The surface this binder covers is a greasy groove with a charged rim. Helices on the target supply leucine, valine, alanine and tryptophan side chains, nearby loops add phenylalanine and tyrosine, and aspartate, glutamate, lysine and arginine sit around the edges. The target is a DUF5069 domain-containing protein from Verrucomicrobiota, and the sequence used may be one domain of it. Everything said here about structure or binding was computed by a model; none of it was measured.

Target sequence: MRHLGSKGSWCRVEALVPRVQCWLQVALTEFLPGFNYKYMSEIIYPRSPRETMSGWVYLPRFVDKIRLHLAGKLPPDYQHNFTKGFDGSWLQAAGVTAEQMIEVVKNSVTDGQVADWVAKNIKKSDAEKTAFRDFVLKRGTEGGEITERLNMRKKESGLEHRNDITTFVDYIDADEKRI

The binder is a 68-residue miniprotein that meets the target with two helices.

Starting binder sequence: SQREYDQRELEYYQAILHRLIRRLLRALDRVEAAGTASEEQEREIAKLQALIMHAIAEIQYYQERLAQ

Modelled complex:
Amino acid sequence: MRHLGSKGSWCRVEALVPRVQCWLQVALTEFLPGFNYKYMSEIIYPRSPRETMSGWVYLPRFVDKIRLHLAGKLPPDYQHNFTKGFDGSWLQAAGVTAEQMIEVVKNSVTDGQVADWVAKNIKKSDAEKTAFRDFVLKRGTEGGEITERLNMRKKESGLEHRNDITTFVDYIDADEKRI
Amino acid sequence: SQREYDQRELEYYQAILHRLIRRLLRALDRVEAAGTASEEQEREIAKLQALIMHAIAEIQYYQERLAQ
């Protein structure tokens, strides 16, 4: 298995990039037939977790995820986490179910329509929204298992040398090439 | 149940595999844009390849358990 493509027997391309691309295709075909990854070069990313809508940090990103989900264009790894993690944290903080928010976005054309619904129907104080903002923007700095998970994600992505990545929000922005 | 646990583990490693592949493709894009790869970039690519093979092995393990 580890010599797969390493000897070039399957992938007779001398240049690094085409050789690794060929290796990837061969490995997936051999070991996980039917696994589709080719659309990944055309991934549409949701907005940064730092963006704000109706006083809620993160909300624009969740709205984008919902739109991509409804269009069938949310990548599989994003689909796996859809409505979980920060999505779920916002739903809990706002007192809204995933099904309810999906329906709101489905029946809206513009961000303004979504923002208006949120402002009208979610009765949370500025203090509560600030608490949620602080939670999101500081996630990963808590120490323990959460910080260890962030460090693991950084290591997996070759970002362990980036001392400017101290939160999951930083990590997401770096991983999606915004920083 | 054990079957529910195995299904959750399968889905976890499938998501991990997708993330690893995305990171590999982006690392390759950076090398292609630069026209060359540094030793550090080559090590990153090799590490991602190893992690991908591990994730594939985990997926196969849980697929086999769920097939019985």

In the starting model, helix 1 ran from the acidic rim, near the target's Asp77 and Asp175, to the greasy floor around Val17 and Val20. Helix 2 lay along Val20, Trp23, Phe31 and Leu32. This design was the first baseline. At each step one or two mutations were made to the current baseline, and a variant replaced it only if its predicted binding was better.

## Step 1: positions 26 and 30

The mutations were arginine 26 to phenylalanine and arginine 30 to histidine, both on helix 1. Arg26 hydrogen-bonded to the target's Tyr45 and to the backbone of Asp175, and lay against Lys177, a residue of like charge. Arg30 was also close to Lys177.

Together the mutations were predicted to be neutral, and the baseline was kept. Phe26 still rested on Tyr45 and Lys177, while His30 made no lasting contact. Aromatic contact with Tyr45 may have made up for the lost hydrogen bonds.

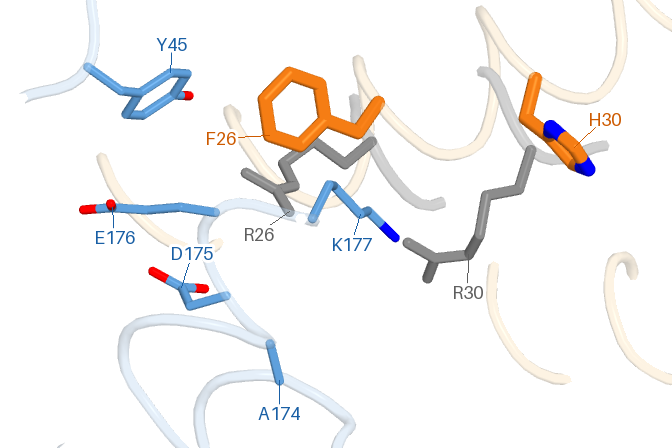
Arginine 26 to phenylalanine and arginine 30 to histidine, with the old side chains in gray, the new ones in orange and target residues including Tyr45, Asp175 and Lys177 in blue. The close-ups each come from a single predicted structure, whose polar contacts are dashed; the text counts only contacts that most of the models share.

## Step 2: positions 12 and 47

Here tyrosine 12 became asparagine on helix 1, and lysine 47 became glutamate on helix 2. Tyr12 had no lasting contact with the target. Lys47 made only slight contact with the target's Lys155 and Glu160.

Predicted binding was unchanged, so neither mutation was carried forward. Asn12 touched nothing either, and Glu47 now sat near Glu160, a like charge. Elsewhere, the binder's Arg19 gained a salt bridge with Glu156 while Arg23 lost its own with Asp175. The unfavorable charge at position 47 probably cost little because that contact was slight to begin with.

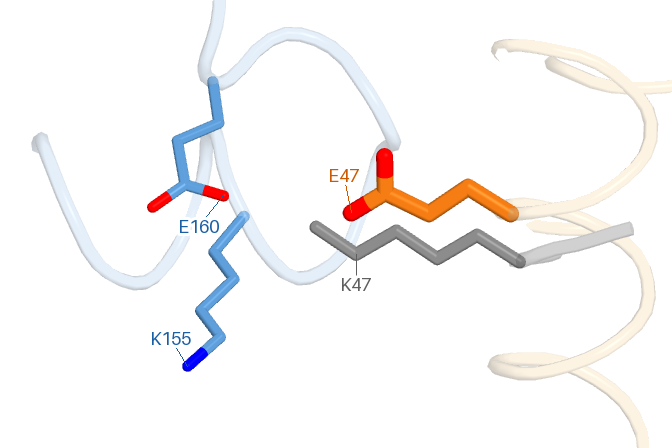
Lysine 47 to glutamate, shown with the target's Lys155 and Glu160.

## Step 3: positions 49 and 59

Both mutations fell on helix 2: glutamine 49 to aspartate and isoleucine 59 to arginine. Gln49 lay against the target's Val20 and Trp23, and Ile59 against its Leu32.

The pair was predicted to be strongly deleterious, and the baseline stood. The model gave no reliable placement for the variant, so its contacts cannot be read. Each mutation put a charge where the target offers greasy side chains, a likely reason for the loss, but the pair does not show which one mattered more.

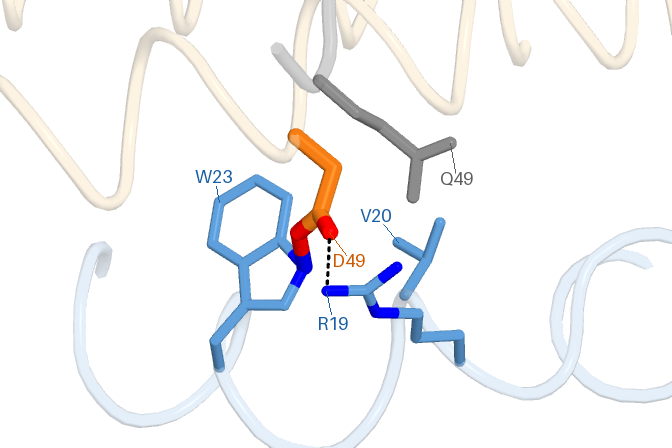
Glutamine 49 to aspartate, with the target's Val20 and Trp23 among the residues drawn.

## Step 4: position 15

Alanine 15 to phenylalanine was the only mutation. Ala15, on helix 1, sat against the target's Asp77 and His80 at the rim of the site.

This was predicted to be harmless but no improvement, and alanine stayed in the baseline. Phe15 met the same two residues, Asp77 and His80. The rim apparently had room for a large ring without rewarding it.

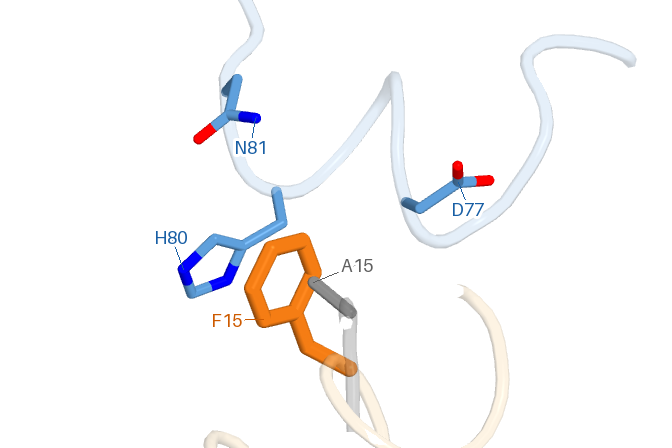
Alanine 15 to phenylalanine, beside the target's Asp77, His80 and Asn81.

## Step 5: position 49

Glutamine 49 was changed again, this time to glutamate and with no other mutation. In the baseline, Gln49 still bridged the target's Val20 and Trp23.

The change was predicted to weaken binding severely, and glutamine was retained. Once more the model found no dependable placement, so no new contacts can be described. Glutamate is nearly the same size as glutamine, which points to its negative charge, poorly suited to a valine and a tryptophan, as the likely problem.

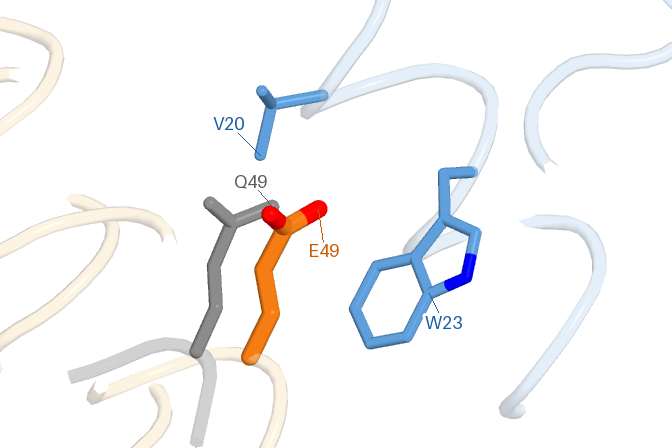
Glutamine 49 to glutamate, with the target's Val20 and Trp23.

## Step 6: positions 26 and 56

This step combined arginine 26 to tryptophan on helix 1 with isoleucine 56 to valine on helix 2. Arg26 had its hydrogen bonds to Tyr45 and the Asp175 backbone, plus contact with Lys177. Ile56 lay against the target's Phe31 and Leu32.

Predicted binding was unchanged, and the baseline was not replaced. Trp26 kept only the contact with Lys177, whereas Val56 still touched both Phe31 and Leu32. Valine is a slightly smaller greasy residue, so its neighbors may hardly have noticed the swap. As with phenylalanine in step 1, a large aromatic at position 26 came at no visible cost.

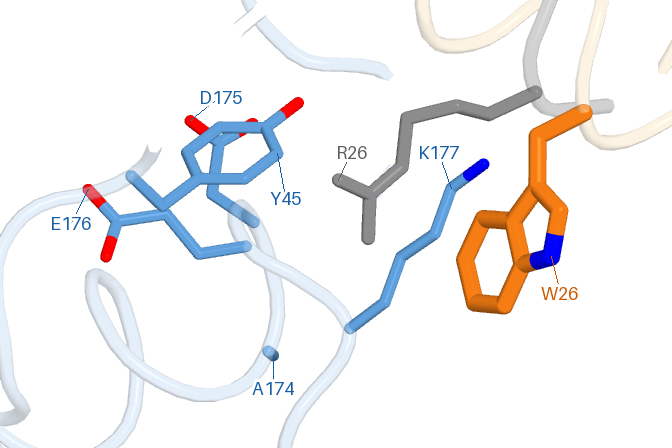
Arginine 26 to tryptophan, with target residues including Tyr45, Asp175 and Lys177.

## Step 7: positions 12 and 16

Two helix 1 residues changed: tyrosine 12 to arginine and isoleucine 16 to leucine. Neither Tyr12 nor Ile16 had a lasting contact with the target.

The pair was predicted to be beneficial, and both mutations were carried forward into a new baseline. Leu16 now lay against the target's Glu156, and Arg12 just reached the same residue. A positive charge near a glutamate is a plausible source of the gain, and would fit the lack of effect from uncharged asparagine at position 12 in step 2. The two contributions were not separated.

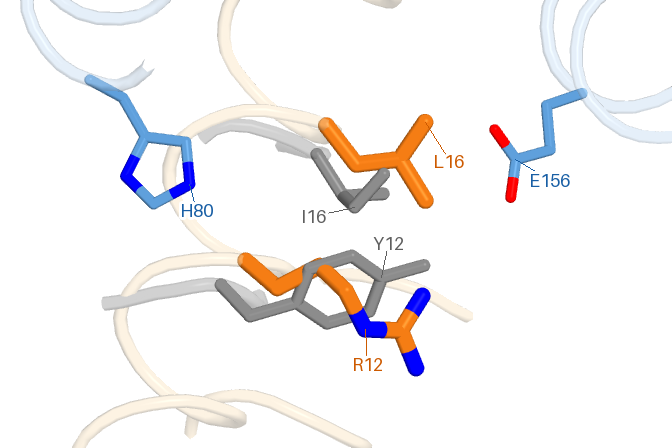
Tyrosine 12 to arginine and isoleucine 16 to leucine, near the target's His80 and Glu156.

## Step 8: positions 26 and 45

The mutations were arginine 26 to asparagine on helix 1 and isoleucine 45 to valine on helix 2. In the new baseline, Arg26 had a salt bridge with the target's Asp175 as well as its hydrogen bonds to Tyr45 and the Asp175 backbone. Ile45 rested on Val20.

Predicted binding was reduced, and the baseline of step 7 remained. Asn26 kept the hydrogen bond to Tyr45 and the contact with Lys177 but lost both links to Asp175. Val45 still touched Val20. Asparagine is short and uncharged, so it may replace neither arginine's charge nor the bulk of an aromatic ring, although valine 45 could have contributed.

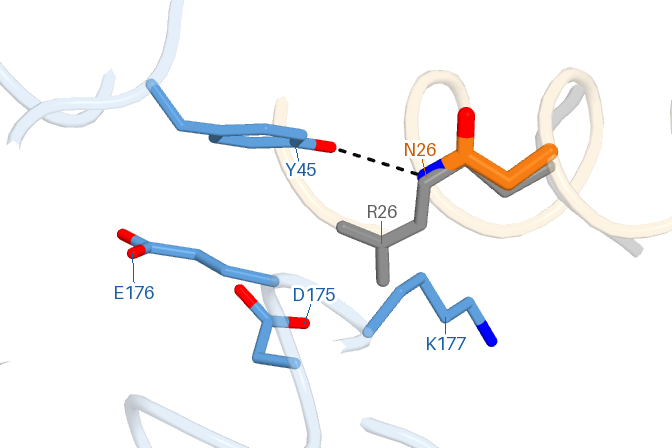
Arginine 26 to asparagine, with the target's Tyr45, Asp175, Glu176 and Lys177.

## Step 9: positions 19 and 24

On helix 1, arginine 19 became tyrosine and leucine 24 became asparagine. Arg19 lay against the target's Asp77, with Arg153 nearby as a like charge. Leu24 sat on Val20.

Together these were predicted to be highly deleterious, and neither was kept. No trustworthy placement came out of the model. Putting a polar asparagine against Val20 is one likely fault; the loss of positive charge near Asp77 may be another.

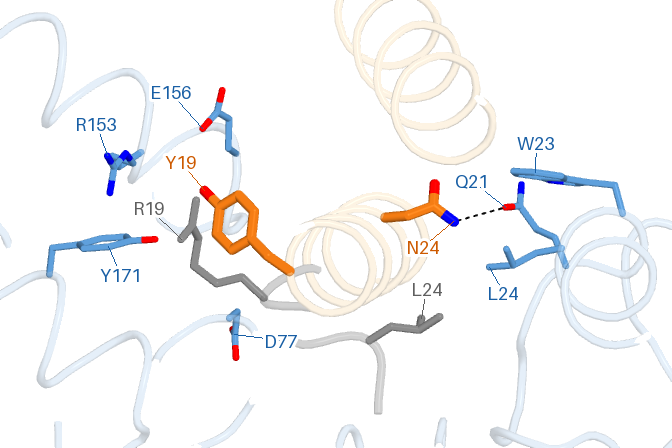
Arginine 19 to tyrosine and leucine 24 to asparagine, with target residues including Trp23, Leu24, Asp77 and Glu156.

## Step 10: positions 15 and 17

Alanine 15 to asparagine was paired with leucine 17 to phenylalanine, both on helix 1. Ala15 touched the target's Asp77 and His80, and Leu17 lay against its Phe35.

The combination was predicted to weaken binding greatly, so the baseline stood. Asn15 kept both of its neighbors. Phe17 left Phe35 for Leu28 and Leu32, while the binder's His18 lost Met40 and its Ile21 lost Leu28. The larger ring may have disturbed the packing around it, though this pair alone cannot assign the blame.

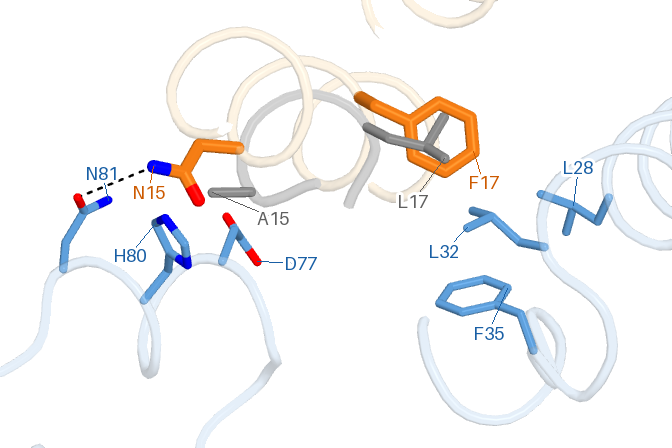
Leucine 17 to phenylalanine and alanine 15 to asparagine, with target residues including Leu28, Leu32, Phe35 and Asp77.

## Step 11: positions 30 and 49

Arginine 30 to valine, on helix 1, was joined by glutamine 49 to phenylalanine, on helix 2. Arg30 lay along the target's Lys177 despite the like charge. Gln49 touched Val20 and Trp23.

A large drop in binding was predicted, and both original residues stayed. Val30 made no lasting contact. Phe49 held on to Trp23 but not Val20, and the binder's neighboring Ile52 lost Trp23. The space at position 49 may suit glutamine better than a bulky ring, but valine 30 might share the responsibility.

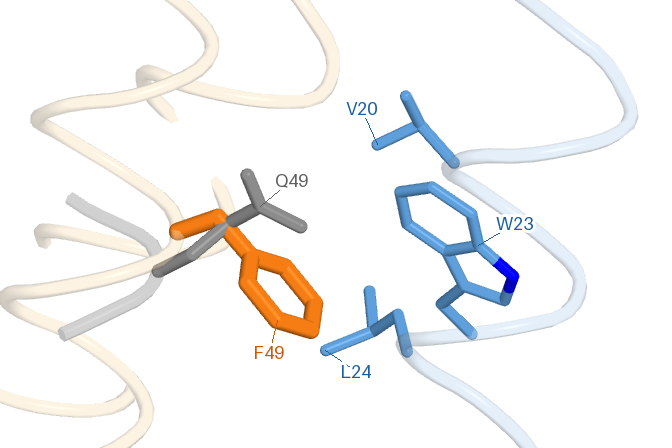
Glutamine 49 to phenylalanine, with the target's Val20, Trp23 and Leu24.

## Step 12: positions 32 and 60

Two leucines were introduced: glutamate 32 to leucine at the end of helix 1 and glutamine 60 to leucine on helix 2. Glu32 only grazed the target's Val17. Gln60 hydrogen-bonded to the backbone of Phe31 and lay against that residue.

The pair was predicted to be harmful, though not drastically so, and was not adopted. Leu32 made no more of Val17 than glutamate had. Leu60 touched Phe31 and Leu32 but, having no polar group, lost the hydrogen bond, which is the likeliest cost in the contacts.

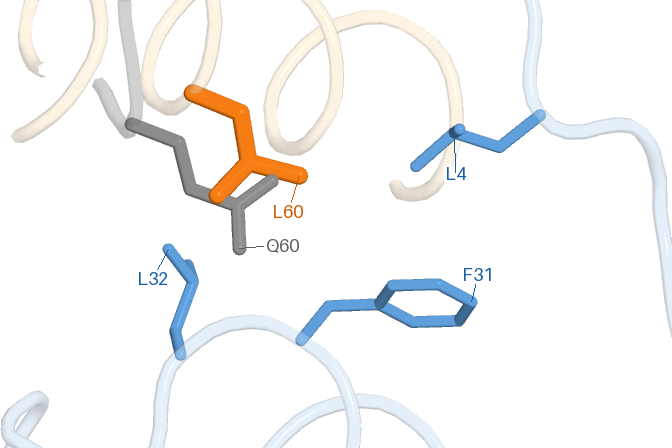
Glutamine 60 to leucine, with the target's Leu4, Phe31 and Leu32.

## Step 13: position 17

Leucine 17 to phenylalanine returned, now alone. Leu17 was still resting on the target's Phe35.

By itself the mutation was predicted to be severely deleterious, and leucine was kept. Phe17 again moved from Phe35 to Leu28 and Leu32. This mutation is therefore enough to cause a large predicted loss without asparagine 15. Greasy contact was not lacking, so the ring's size is the more probable difficulty.

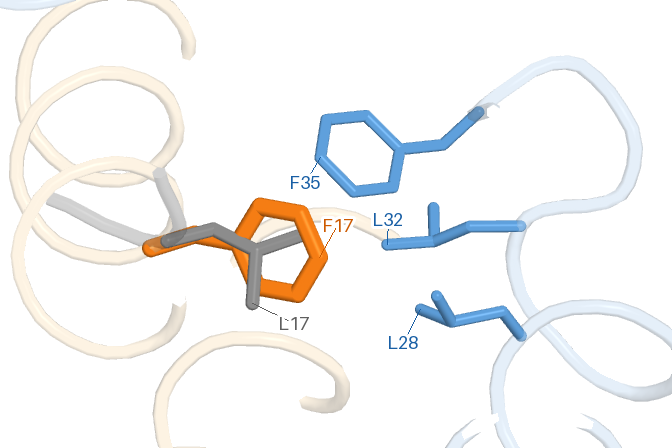
Leucine 17 to phenylalanine, with the target's Leu28, Leu32 and Phe35.

## Step 14: position 51

Leucine 51, on helix 2, was mutated to arginine. Leu51 made light contact with the target's Lys155, Glu156 and Gly158.

Predicted binding was sharply reduced, and the baseline did not change. Arg51 had no lasting contact, and the whole binder shifted on the target. The binder's Leu16 lost Glu156 and its Arg22 lost Ile43, although Arg19 gained a salt bridge with Asp77. A longer, charged side chain probably did not fit the place leucine had occupied.

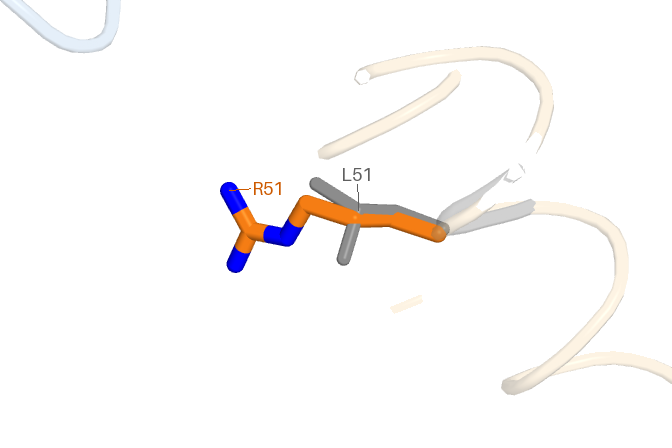
Leucine 51 to arginine, with the old binder laid onto the new pose and no target residue close enough to be drawn.

## Step 15: position 23

The single mutation was arginine 23 to lysine, on helix 1. Arg23 had a salt bridge with the target's Asp175, a hydrogen bond to the backbone of Ser157, and contact with Ser157 and Leu159.

This was predicted to be beneficial, and lysine 23 joined the baseline. Lys23 kept the salt bridge with Asp175 but gave up the other contacts. Elsewhere, the binder's Tyr13 gained a hydrogen bond to Glu156. The retained charge explains why lysine was tolerated; the contacts do not clearly explain why it was better.

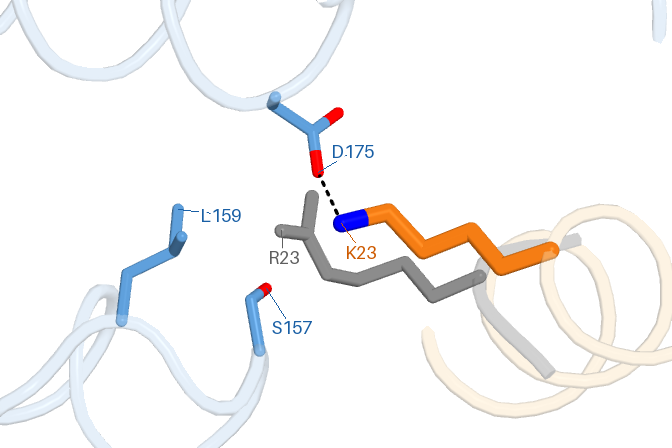
Arginine 23 to lysine, with the target's Ser157, Leu159 and Asp175.

## Step 16: positions 28 and 51

Leucine 28 to phenylalanine, on helix 1, was combined with leucine 51 to tyrosine, on helix 2. Leu28 lay against the target's Val17 and Val20. Leu51 lightly touched Lys155, Glu156, Ser157 and Gly158.

The two were predicted to be very harmful together, and both leucines remained. The model reached no reliable placement, so new contacts are unknown. Both mutations added bulk, which may have crowded the interface, but their effects cannot be told apart.

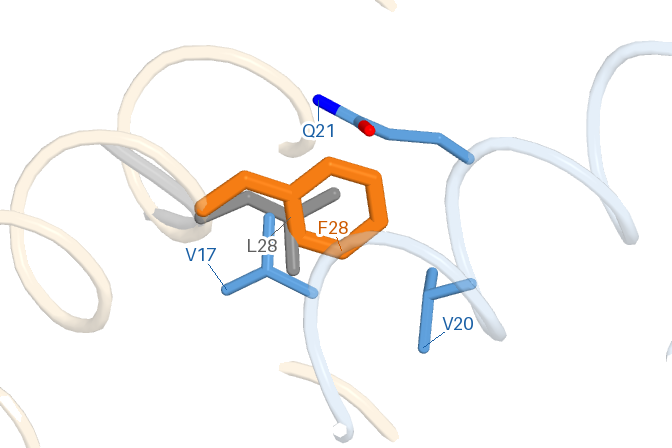
Leucine 28 to phenylalanine, with the variant laid onto the earlier design's pose beside the target's Val17, Val20 and Gln21.

## Step 17: positions 25 and 57

Leucine 25 became lysine on helix 1, and alanine 57 became serine on helix 2. Leu25 touched the target's Leu24 and Tyr39, while Ala57 had no lasting contact.

Predicted binding was reduced, and the baseline held. Lys25 lay against Tyr37 and Met40 instead, and Ser57 still touched nothing. Around them, the binder's Leu17 and His18 lost Phe35. Exchanging a greasy side chain for a charged one in these surroundings is the probable weakness.

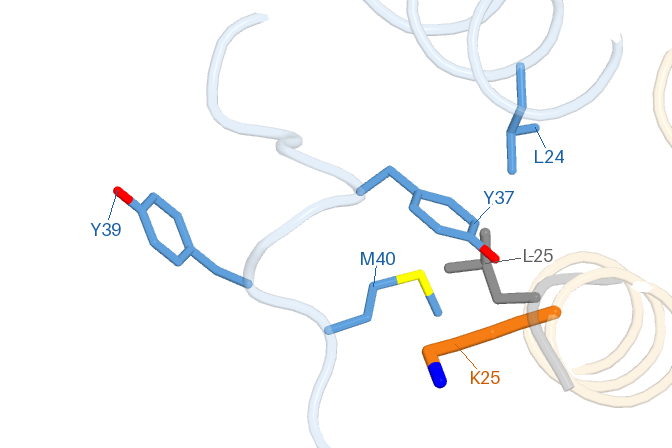
Leucine 25 to lysine, with the target's Leu24, Tyr37, Tyr39 and Met40.

## Step 18: positions 15 and 42

Alanine 15 to leucine, on helix 1, came with glutamate 42 to histidine, on helix 2. Ala15 rested on the target's Asp77 and His80. Glu42 made slight contact with the target's Leu16.

The pair was predicted to strengthen binding, and both mutations entered the baseline. Leu15 kept Asp77 and His80 and added Pro76, while His42 lay more fully against the target's Leu16. Extra nonpolar contact is a reasonable explanation, with the credit undivided between the two.

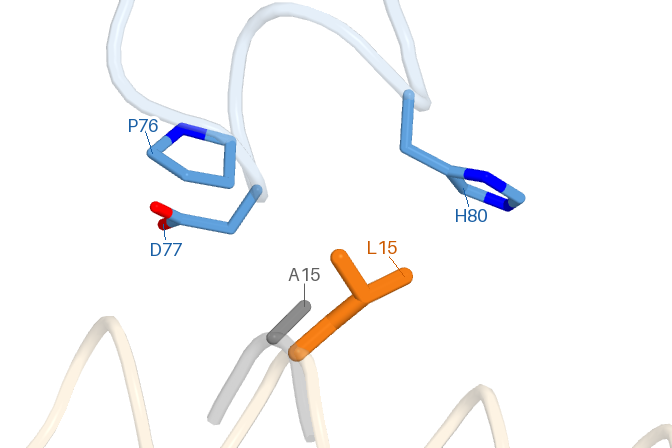
Alanine 15 to leucine, with the target's Pro76, Asp77 and His80.

## The final design and what this target wants

The design from step 18 was the best overall, with a large predicted improvement over the start. It carried arginine 12, leucine 15, leucine 16, lysine 23 and histidine 42.

Final binder sequence: SQREYDQRELERYQLLLHRLIRKLLRALDRVEAAGTASEEQHREIAKLQALIMHAIAEIQYYQERLAQ

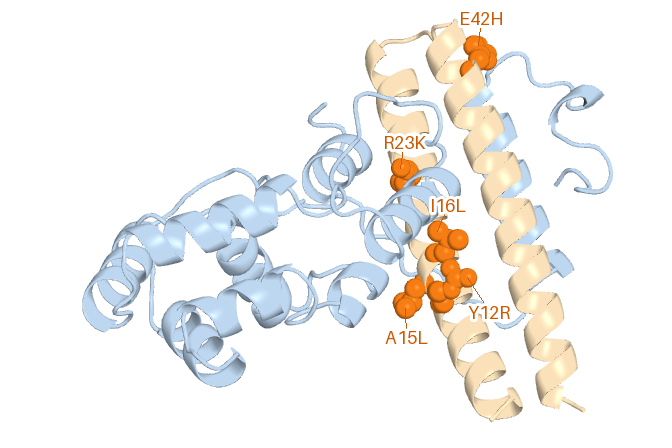
The whole final complex, with the target in pale blue, the binder in pale orange and the side chains that differ from the start as orange spheres.

The predictions favor a greasy core that fits closely. On helix 1, Leu17, Leu24, Leu25 and Leu28 met Phe35, Val20, Tyr37 and Val17 of the target. On helix 2, Ile45, Ile52, Met53, Ile56 and Ile59 covered the stretch from Val20 to Leu32. Position 17 favored leucine over phenylalanine, a result seen with that mutation alone. Polar, charged or oversized replacements at 24, 25, 28 and 59 appeared only in pairs that lost predicted binding, so the warning there is softer.

Position 49 called for a neutral side chain that could lie against Val20 and Trp23. Glutamate alone was very costly there, and aspartate and phenylalanine fared badly in pairs. Position 51 favored leucine: arginine alone was harmful, as was tyrosine alongside another mutation. Gln60 is probably worth keeping for its hydrogen bond to the backbone of Phe31.

The rim favored positive charge facing the target's acids. In the final model Arg12 paired with Glu156, Arg22 with Asp77, and Lys23 with Asp175. Position 26 accepted arginine or a large aromatic, while asparagine did less well in its pair. Position 15 tolerated phenylalanine and appeared to gain from leucine, though histidine 42 arrived in the same step.

For a new binder to this site, the predictions favor medium-sized greasy side chains over the groove, an uncharged residue at position 49, and lysine or arginine opposite the acidic rim. They advise against placing charge in the groove or forcing larger rings into positions that leucine already fills.